# A minibinder against an archaeal PqqD family chaperone

The target is a PqqD family peptide modification chaperone from Candidatus Aenigmatarchaeota archaeon, possibly a single domain of it: MLENKKPLLAKNLKIIEYVGILYATFDGERIWEIDRGTYAVMRMCDGKKTVKEIAKEIAEKIDSTVEDVLPTLERILTDLEKHKFITFL

The starting binder has 90 residues: NNSSFFSIRDIDEIADEDSRFLIALSFLIAFLYYKEEGDKEEAEEYLEVLARFVKKNLKGSPNFEKLKKIIRKYLKDDKDYLDEFLSLIA

The two are predicted to dock like this:
Amino acid sequence: MLENKKPLLAKNLKIIEYVGILYATFDGERIWEIDRGTYAVMRMCDGKKTVKEIAKEIAEKIDSTVEDVLPTLERILTDLEKHKFITFL
Amino acid sequence: NNSSFFSIRDIDEIADEDSRFLIALSFLIAFLYYKEEGDKEEAEEYLEVLARFVKKNLKGSPNFEKLKKIIRKYLKDDKDYLDEFLSLIA
């Protein structure tokens, strides 16, 4: 299932910050605004950590459990994959 | 949970001219960072992204000419990059 897959951030996605707002683009023509929580997840998508391992790191940071974090994390990663911002290895 | 906390939003139709100008400057800053780090591949990718963004979103505005002046100043000693940028926005 998804929790054992290793998400990898797209190498050709360019991200910049302006006045606390994050903008992502592949080519400069289509631009997406992304929030900081989504960006924090994207930064963890190194192709080496599993979804479960990422959930564990998040749970530790926010004093929660993997069980509580995992459903939301999987939803975020599904959205990221839909936009082609990540792939699952 | 907060919907604004986890969002990906297409902004192609929403950014005003001043925001478009400042976004372009942010791409320029990213380009300059990678150029100074010696990361030629990443610098070239950000230059291309900057140029395409500028051509689509700033061409025909007063901020377009302002941006060109800024880029000529910062790339005055980097003729290859400057020529590439100007070619891409032509």

A short binder strand pairs with the target's strand around I31 and E33, placing binder I8 among target W32, L80, H83 and F85. The binder's first helix covers target I16, Y18, Y23 and T25, and its second runs from target K14 to the D27–E29 loop.

All structures and binding effects here are computational estimates, which experiments would have to confirm. Each round makes substitutions in the best binder so far, called the parent, and is judged against it.

## The strand and its flanking helices

Round 1 tests I8V+E42D+R52I. Binder I8 fills the pocket by target W32, E42 forms a salt bridge with target K14, and R52 lies against target D27 and E29. Predicted affinity is much lower, and no reliable pose emerges. Shorter side chains may underfill the pocket and fall short of the lysine, while isoleucine removes a positive charge beside an acidic loop.

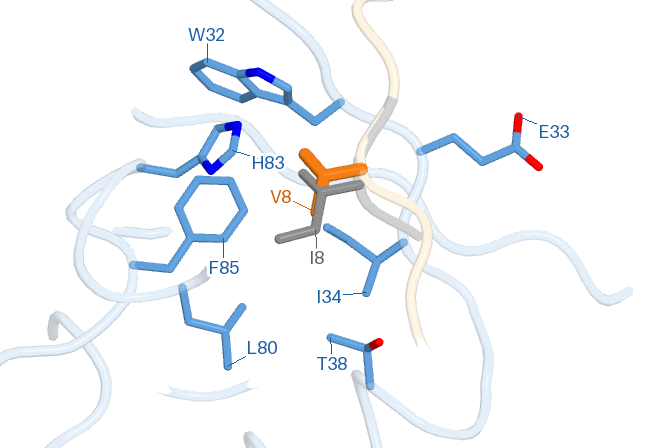
I8V near target W32, L80, H83 and F85, with the old side chain gray, the new one orange and target residues blue. Each close-up shows one of several predicted models, with close polar atoms joined by dashes; only those that persist from model to model count as bonds in the text.

In round 2, D10M+F27V+V49P replaces a salt bridge to target R30, a ring on target I16 and T25, and a contact with target D27. The modelled interaction gets far weaker, leaving the binder's position uncertain. Proline probably disrupts the second helix, and valine covers less surface than phenylalanine.

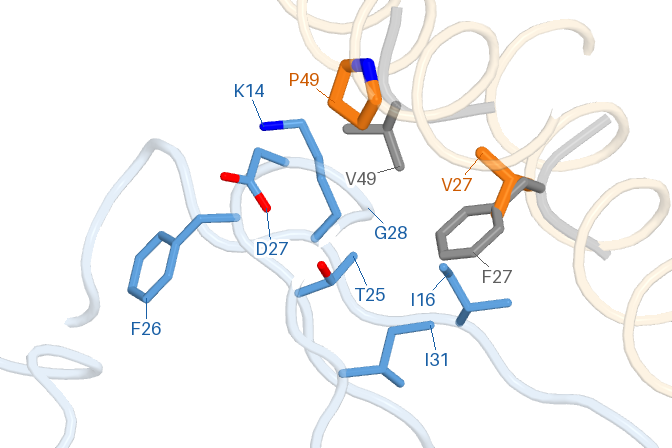
V49P and F27V with target I16, T25, D27 and G28.

I8Q+F27W, in round 3, changes the binder's pocket residue and the ring over target I16 and T25. The variant is expected to be a much weaker binder and has no dependable placement. Burying a polar amide is likely costly, and tryptophan may be too bulky.

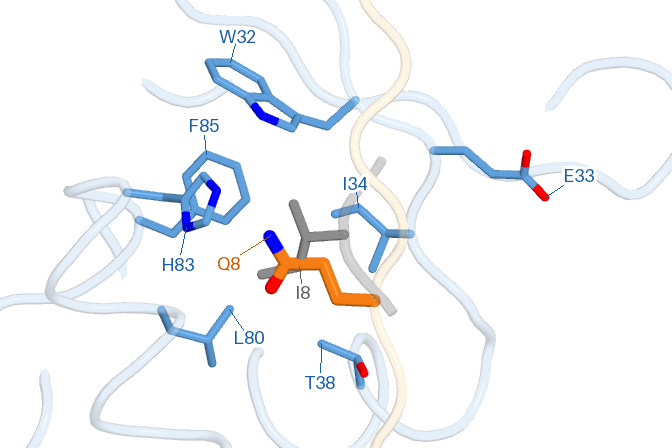
I8Q among target W32, I34, L80 and F85.

Round 4 combines S4N+E45M+V49A. Binder S4 has no stable contact, E45 forms a salt bridge with target K14, and V49 meets target D27. Predicted affinity falls sharply and the pose is unresolved. Loss of the charge pair and thinner packing at the loop are both plausible causes.

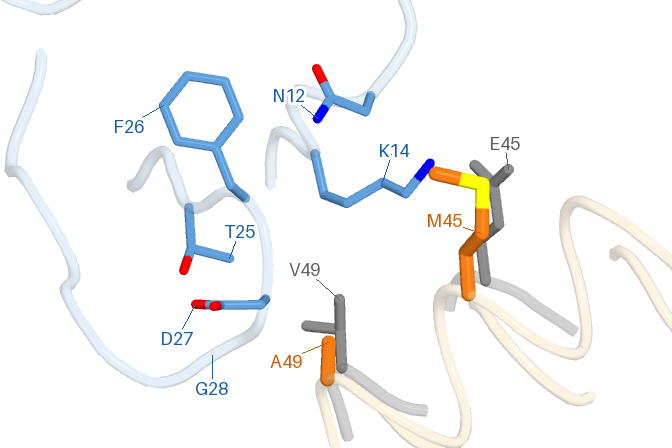
V49A and E45M near target K14 and D27.

## The N-terminal loop and strand edge

Round 5 introduces F5E+S7G+L22F. Binder F5 grazes target D35, S7 hydrogen-bonds to that residue, and L22 rests on target Y18. The modelled interaction gets stronger, and this variant becomes the parent. G7 keeps the backbone pairing with target D35, E5 has no steady partner, and F22 still meets target Y18, although binder F6 loses target G37 and T72. Ring-to-ring packing or a more accommodating glycine backbone could explain the gain, but neither is tested alone.

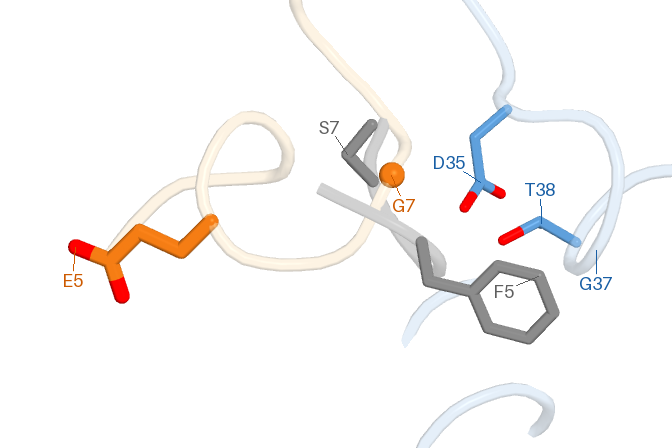
S7G and F5E beside target D35, G37 and T38.

Round 6 applies I8H+E42Y+K56R to the pocket residue, a salt bridge to target K14, and a lysine that hydrogen-bonds to the backbone of target E29. A far weaker binder is predicted, with no trustworthy pose. Histidine may be too polar for the pocket, and tyrosine cannot supply the lost negative charge.

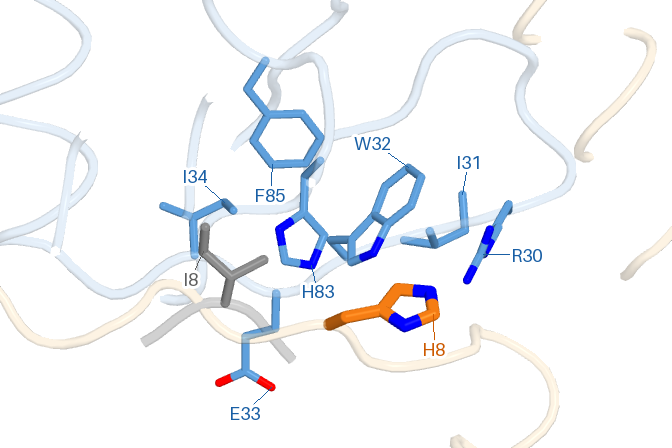
I8H laid onto the parent's pose, with target W32, I34, H83 and F85.

Round 7 makes I11M+K56E+N57G. Binder I11 pairs with the backbone of target I31 and packs against I31 and E33; binder K56 binds target E29, and N57 brushes target G28. Predicted affinity is much lower, and the complex cannot be modelled confidently. The new glutamate may repel target E29, while glycine tends to destabilize helices.

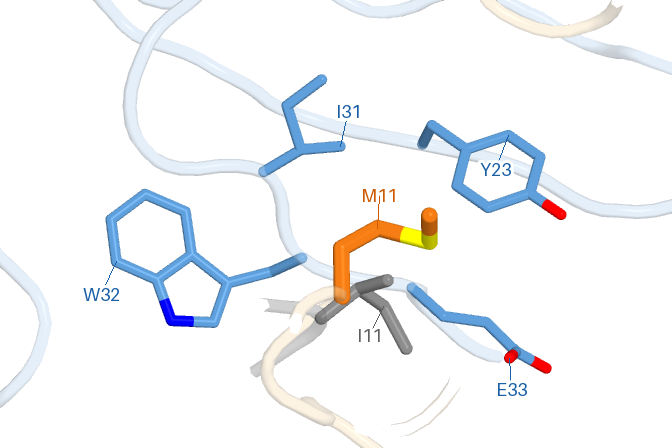
I11M with target Y23, I31, W32 and E33.

I11D+F27E+K56R follows in round 8, altering the contacts with target I31 and E33, with I16 and T25, and with E29. The modelled interaction weakens greatly, and no clear binding mode remains. Two acids now replace hydrophobic packing residues, probably at a high cost in shedding water.

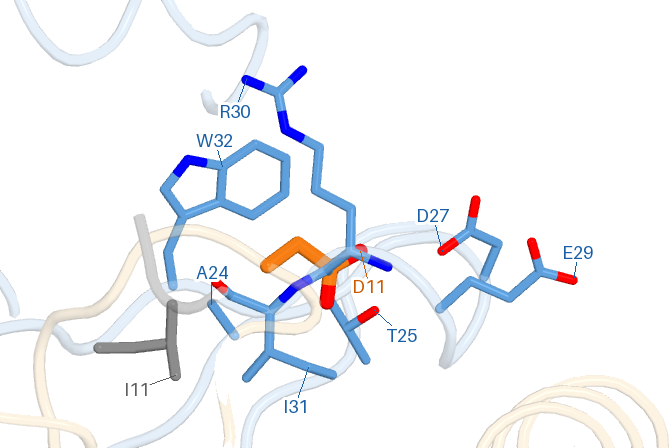
I11D laid onto the parent's pose, with target T25, R30, I31 and W32.

## The target's hairpin and K14

Round 9 tests S3Y+A30V+F53N. Binder S3 and A30 only skim target D79 and I16, respectively, whereas F53 covers target G28 and I31. The result is expected to be a much weaker binder. Y3 finds no lasting contact and V30 stays marginal. N53 still touches target G28 and hydrogen-bonds to its backbone, but loses I31, suggesting that a polar bond does not replace the ring's packing.

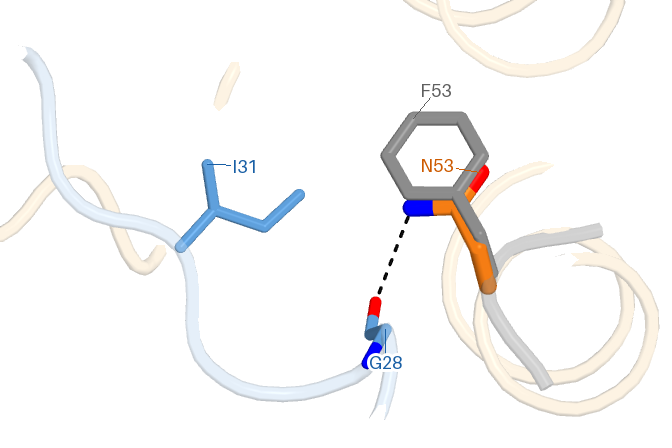
F53N beside target G28 and I31.

In round 10, the substitutions are R9E+I14R+Y46W. Binder R9 makes a backbone hydrogen bond and a salt bridge with target E33, and I14 has no steady contact. Binder Y46 packs on target K14 and hydrogen-bonds to the backbone of target I15. Predicted affinity drops steeply, without a credible pose. E9 would face a like charge, and tryptophan lacks the hydroxyl that probably makes the tyrosine's bond.

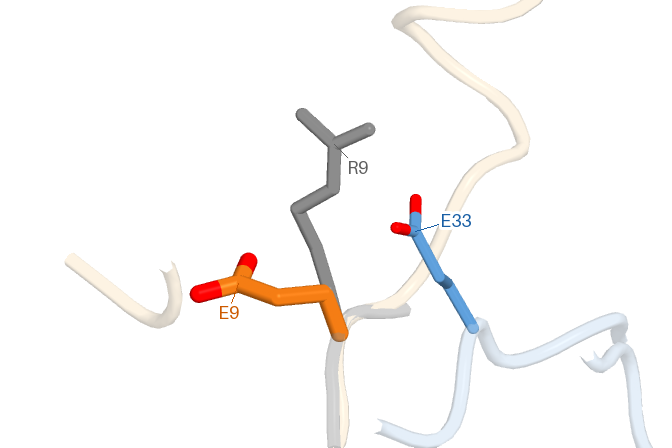
R9E beside target E33.

Round 11 brings F6W+E45P+Y46H. Binder F6 lies on target R75 and I76, while E45 and Y46 hold target K14, with Y46 also bonded to target I15. The modelled interaction gets much weaker. W6 packs on target G37 and I76 and makes a backbone hydrogen bond with T38. However, P45 scarcely reaches target K14, H46 keeps the packing but loses the I15 bond, and binder E42 loses its salt bridge. Proline may distort this whole stretch of helix.

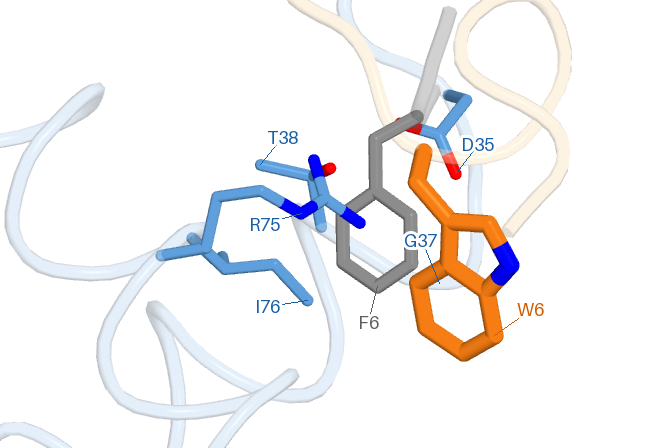
F6W with target G37, T38, R75 and I76, the old binder laid onto the new pose.

S3Y+R9M+F53L, in round 12, changes a glancing contact with target D79, the salt bridge to target E33, and the ring on target G28 and I31. Predicted affinity is far lower, and the docking is uncertain. Methionine cannot pair charges, and leucine may cover the hairpin less well.

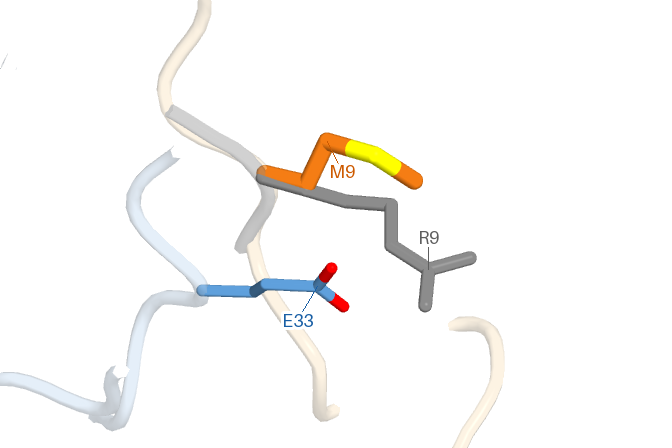
R9M next to target E33.

## The exposed face of the target's sheet

Round 13 makes G7N+I23W+F27Y. Binder G7 pairs with the backbone of target D35, I23 touches target Y18 and Y23, and F27 covers target I16 and T25. This is expected to be a far weaker binder, and it settles into no reliable pose. The larger side chains may crowd the first helix off the sheet.

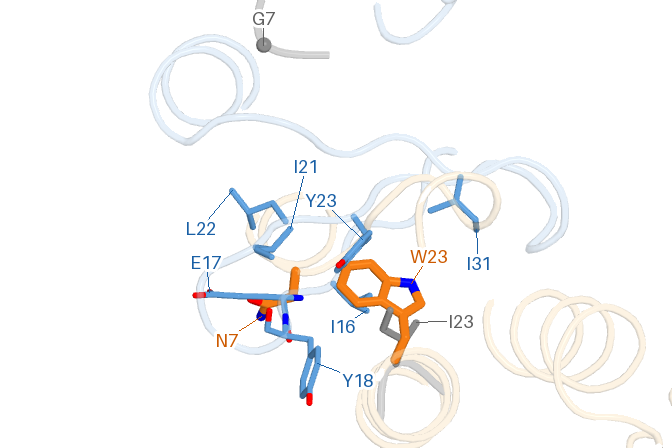
G7N and I23W laid onto the parent's pose, with target I16, Y18, Y23 and I31.

Round 14 combines D10Y+I29S+F31V. Binder D10 forms a salt bridge with target R30 and touches W32, while binder I29 and F31 have no steady target contact. Predicted affinity is higher, so all three substitutions are carried forward. Y10 packs on target R30 and W32, and binder F6 regains target T72. An aromatic ring against arginine and tryptophan may more than repay the lost salt bridge. Binder S29 and V31 remain off the interface but could contribute through the fold.

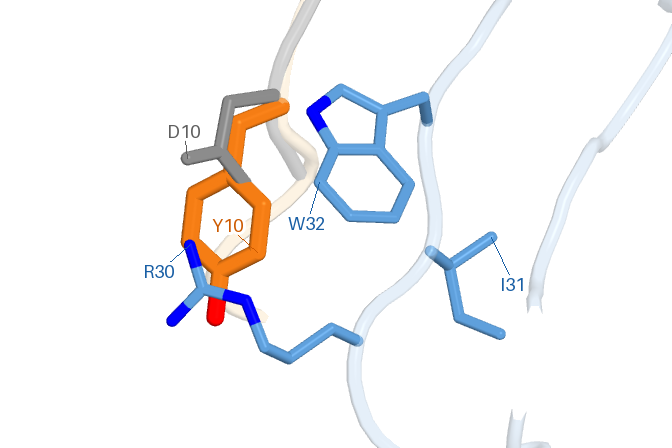
D10Y with target R30, I31 and W32.

In round 15, A30I+E42K alters a slight contact with target I16 and a salt bridge to target K14. The modelled interaction becomes much weaker. Binder I30 still only skims target I16, and K42 merely grazes target K11. Binder I14 gains target Y23, S19 gains target Y18, and I23 moves from target Y18 to I16, while Y46 loses its bond to target I15 and V49 leaves target G28. Repulsion from target K14, or extra bulk at binder position 30, may shift the helices.

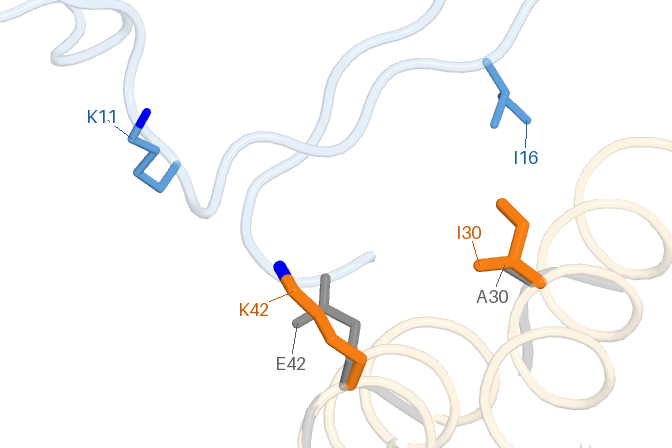
E42K and A30I with target K11 and I16, the old binder laid onto the new pose.

Round 16 tests I8Y+F27N+F53L, replacing the residues in the target's W32 pocket, on its I16 and T25, and on its G28 and I31. Predicted affinity is much lower, with no convincing placement. Tyrosine may overfill the pocket, and both other sites lose a ring.

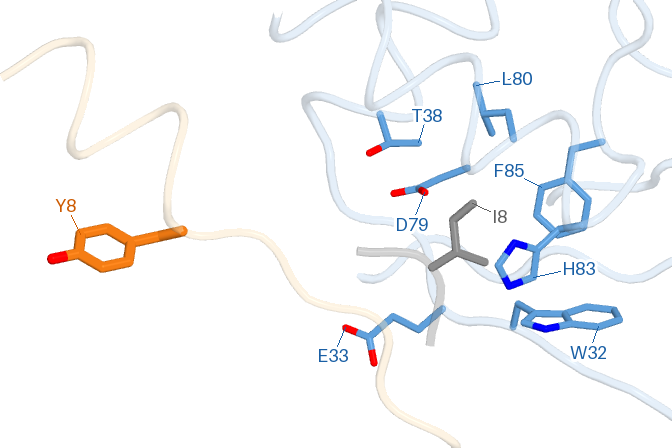
I8Y laid onto the parent's pose, among target W32, L80, H83 and F85.

Round 17 pairs I11Y+K56R. Binder I11 packs on target Y23, I31 and E33, and K56 hydrogen-bonds to the backbone of target E29. A much weaker binder is expected. Y11 keeps the backbone pairing and both touches and hydrogen-bonds to target E33, but no longer packs on Y23 or I31. R56 touches target E29 without the hydrogen bond, and binder V49 loses target G28. Both original side chains seem better shaped for their sites.

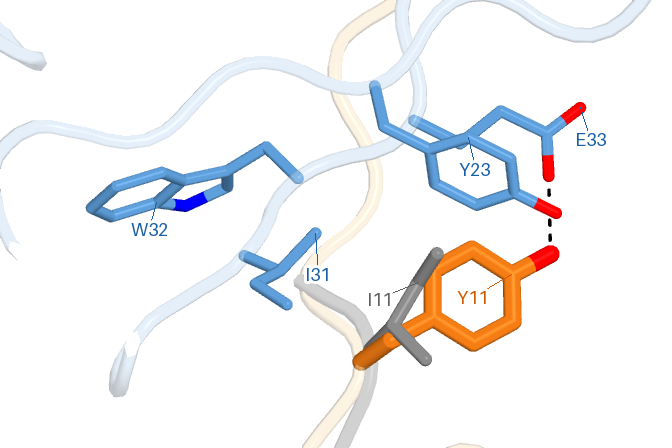
I11Y with target Y23, I31, W32 and E33.

## Helix packing by target I16 and D27

Round 18 introduces S26A+I70E. Binder S26 lies against target I16, and I70, in the third helix, has no steady target contact. The modelled interaction gets stronger, making this the new parent. A26 keeps the same partner and E70 gains none, so the contacts alone do not explain the gain. Alanine plausibly suits both the helix and a nonpolar neighbour better than serine, though E70 may also contribute.

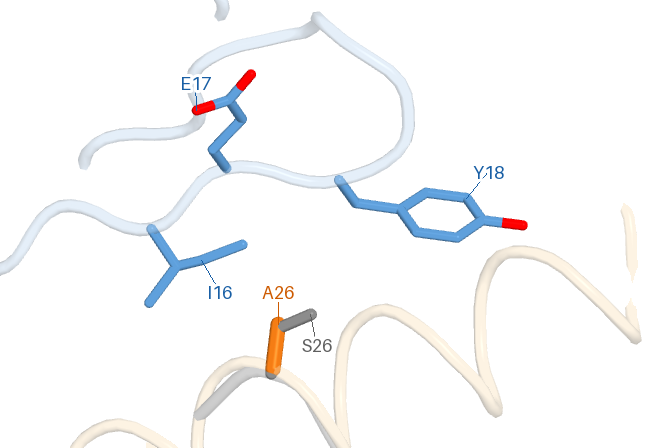
S26A with target I16, E17 and Y18.

Round 19 makes L25K+V49L. Binder L25 has no stable target contact, while V49 packs on target K14, D27 and G28. Predicted affinity is far lower. L49 keeps those partners, K25 reaches target Y18, binder F22 adds target V19 and Y23, and A26 moves from target I16 to Y18. Binder I23 loses target Y18 and R52 loses target D27. The changes suggest that the first helix slides into a poorer fit, and either substitution could be responsible.

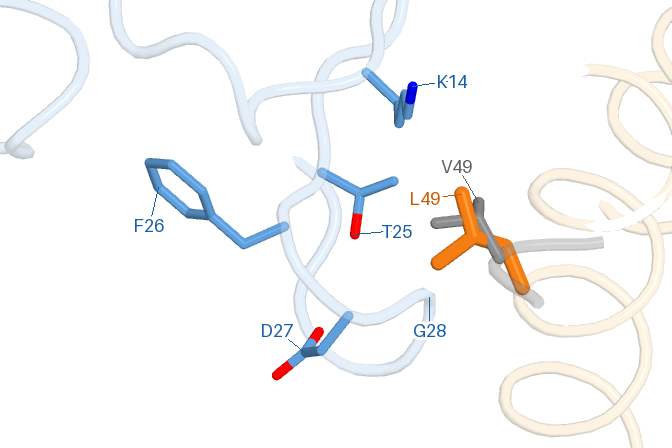
V49L with target K14, T25, D27 and G28.

## What this target wants from a binder

The best design comes from round 18 and carries F5E+S7G+D10Y+L22F+S26A+I29S+F31V+I70E. Its interface is modelled with confidence, and it is expected to be a much stronger binder than the starting design.

Its sequence is: NNSSEFGIRYIDEIADEDSRFFIALAFLSAVLYYKEEGDKEEAEEYLEVLARFVKKNLKGSPNFEKLKKEIRKYLKDDKDYLDEFLSLIA

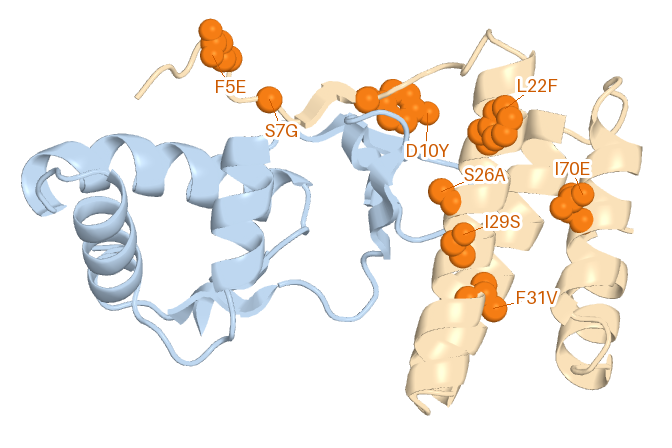
The final complex, with the target pale blue, the binder pale orange and side chains that differ from the start as orange spheres.

Because substitutions always come in groups, the preferences at single positions are inferences. The predictions favor a binder strand whose backbone pairs with target I31, E33 and D35. Along it, they favor isoleucine at 8 for the W32 pocket, arginine at 9 opposite target E33, an aromatic ring at 10 over target R30 and W32, and isoleucine at 11 against target Y23 and I31.

On the first helix, the favored face is nonpolar and closely sized: binder F22 and I23 by target Y18, a small A26 on target I16, and F27 across target I16 and T25. On the second, binder E42 and E45 complement target K14, and Y46 bonds to the backbone of target I15. Binder V49 and F53 cover the hairpin, with R52 and K56 beside its acidic residues.

The predictions argue against polar or resized side chains at binder positions 8, 11, 27 and 53, added bulk at 30, proline in the second helix, and reversed charges opposite target K14, E29 or E33. They favor preserving the existing fit over adding a hydrogen bond or contact at its expense.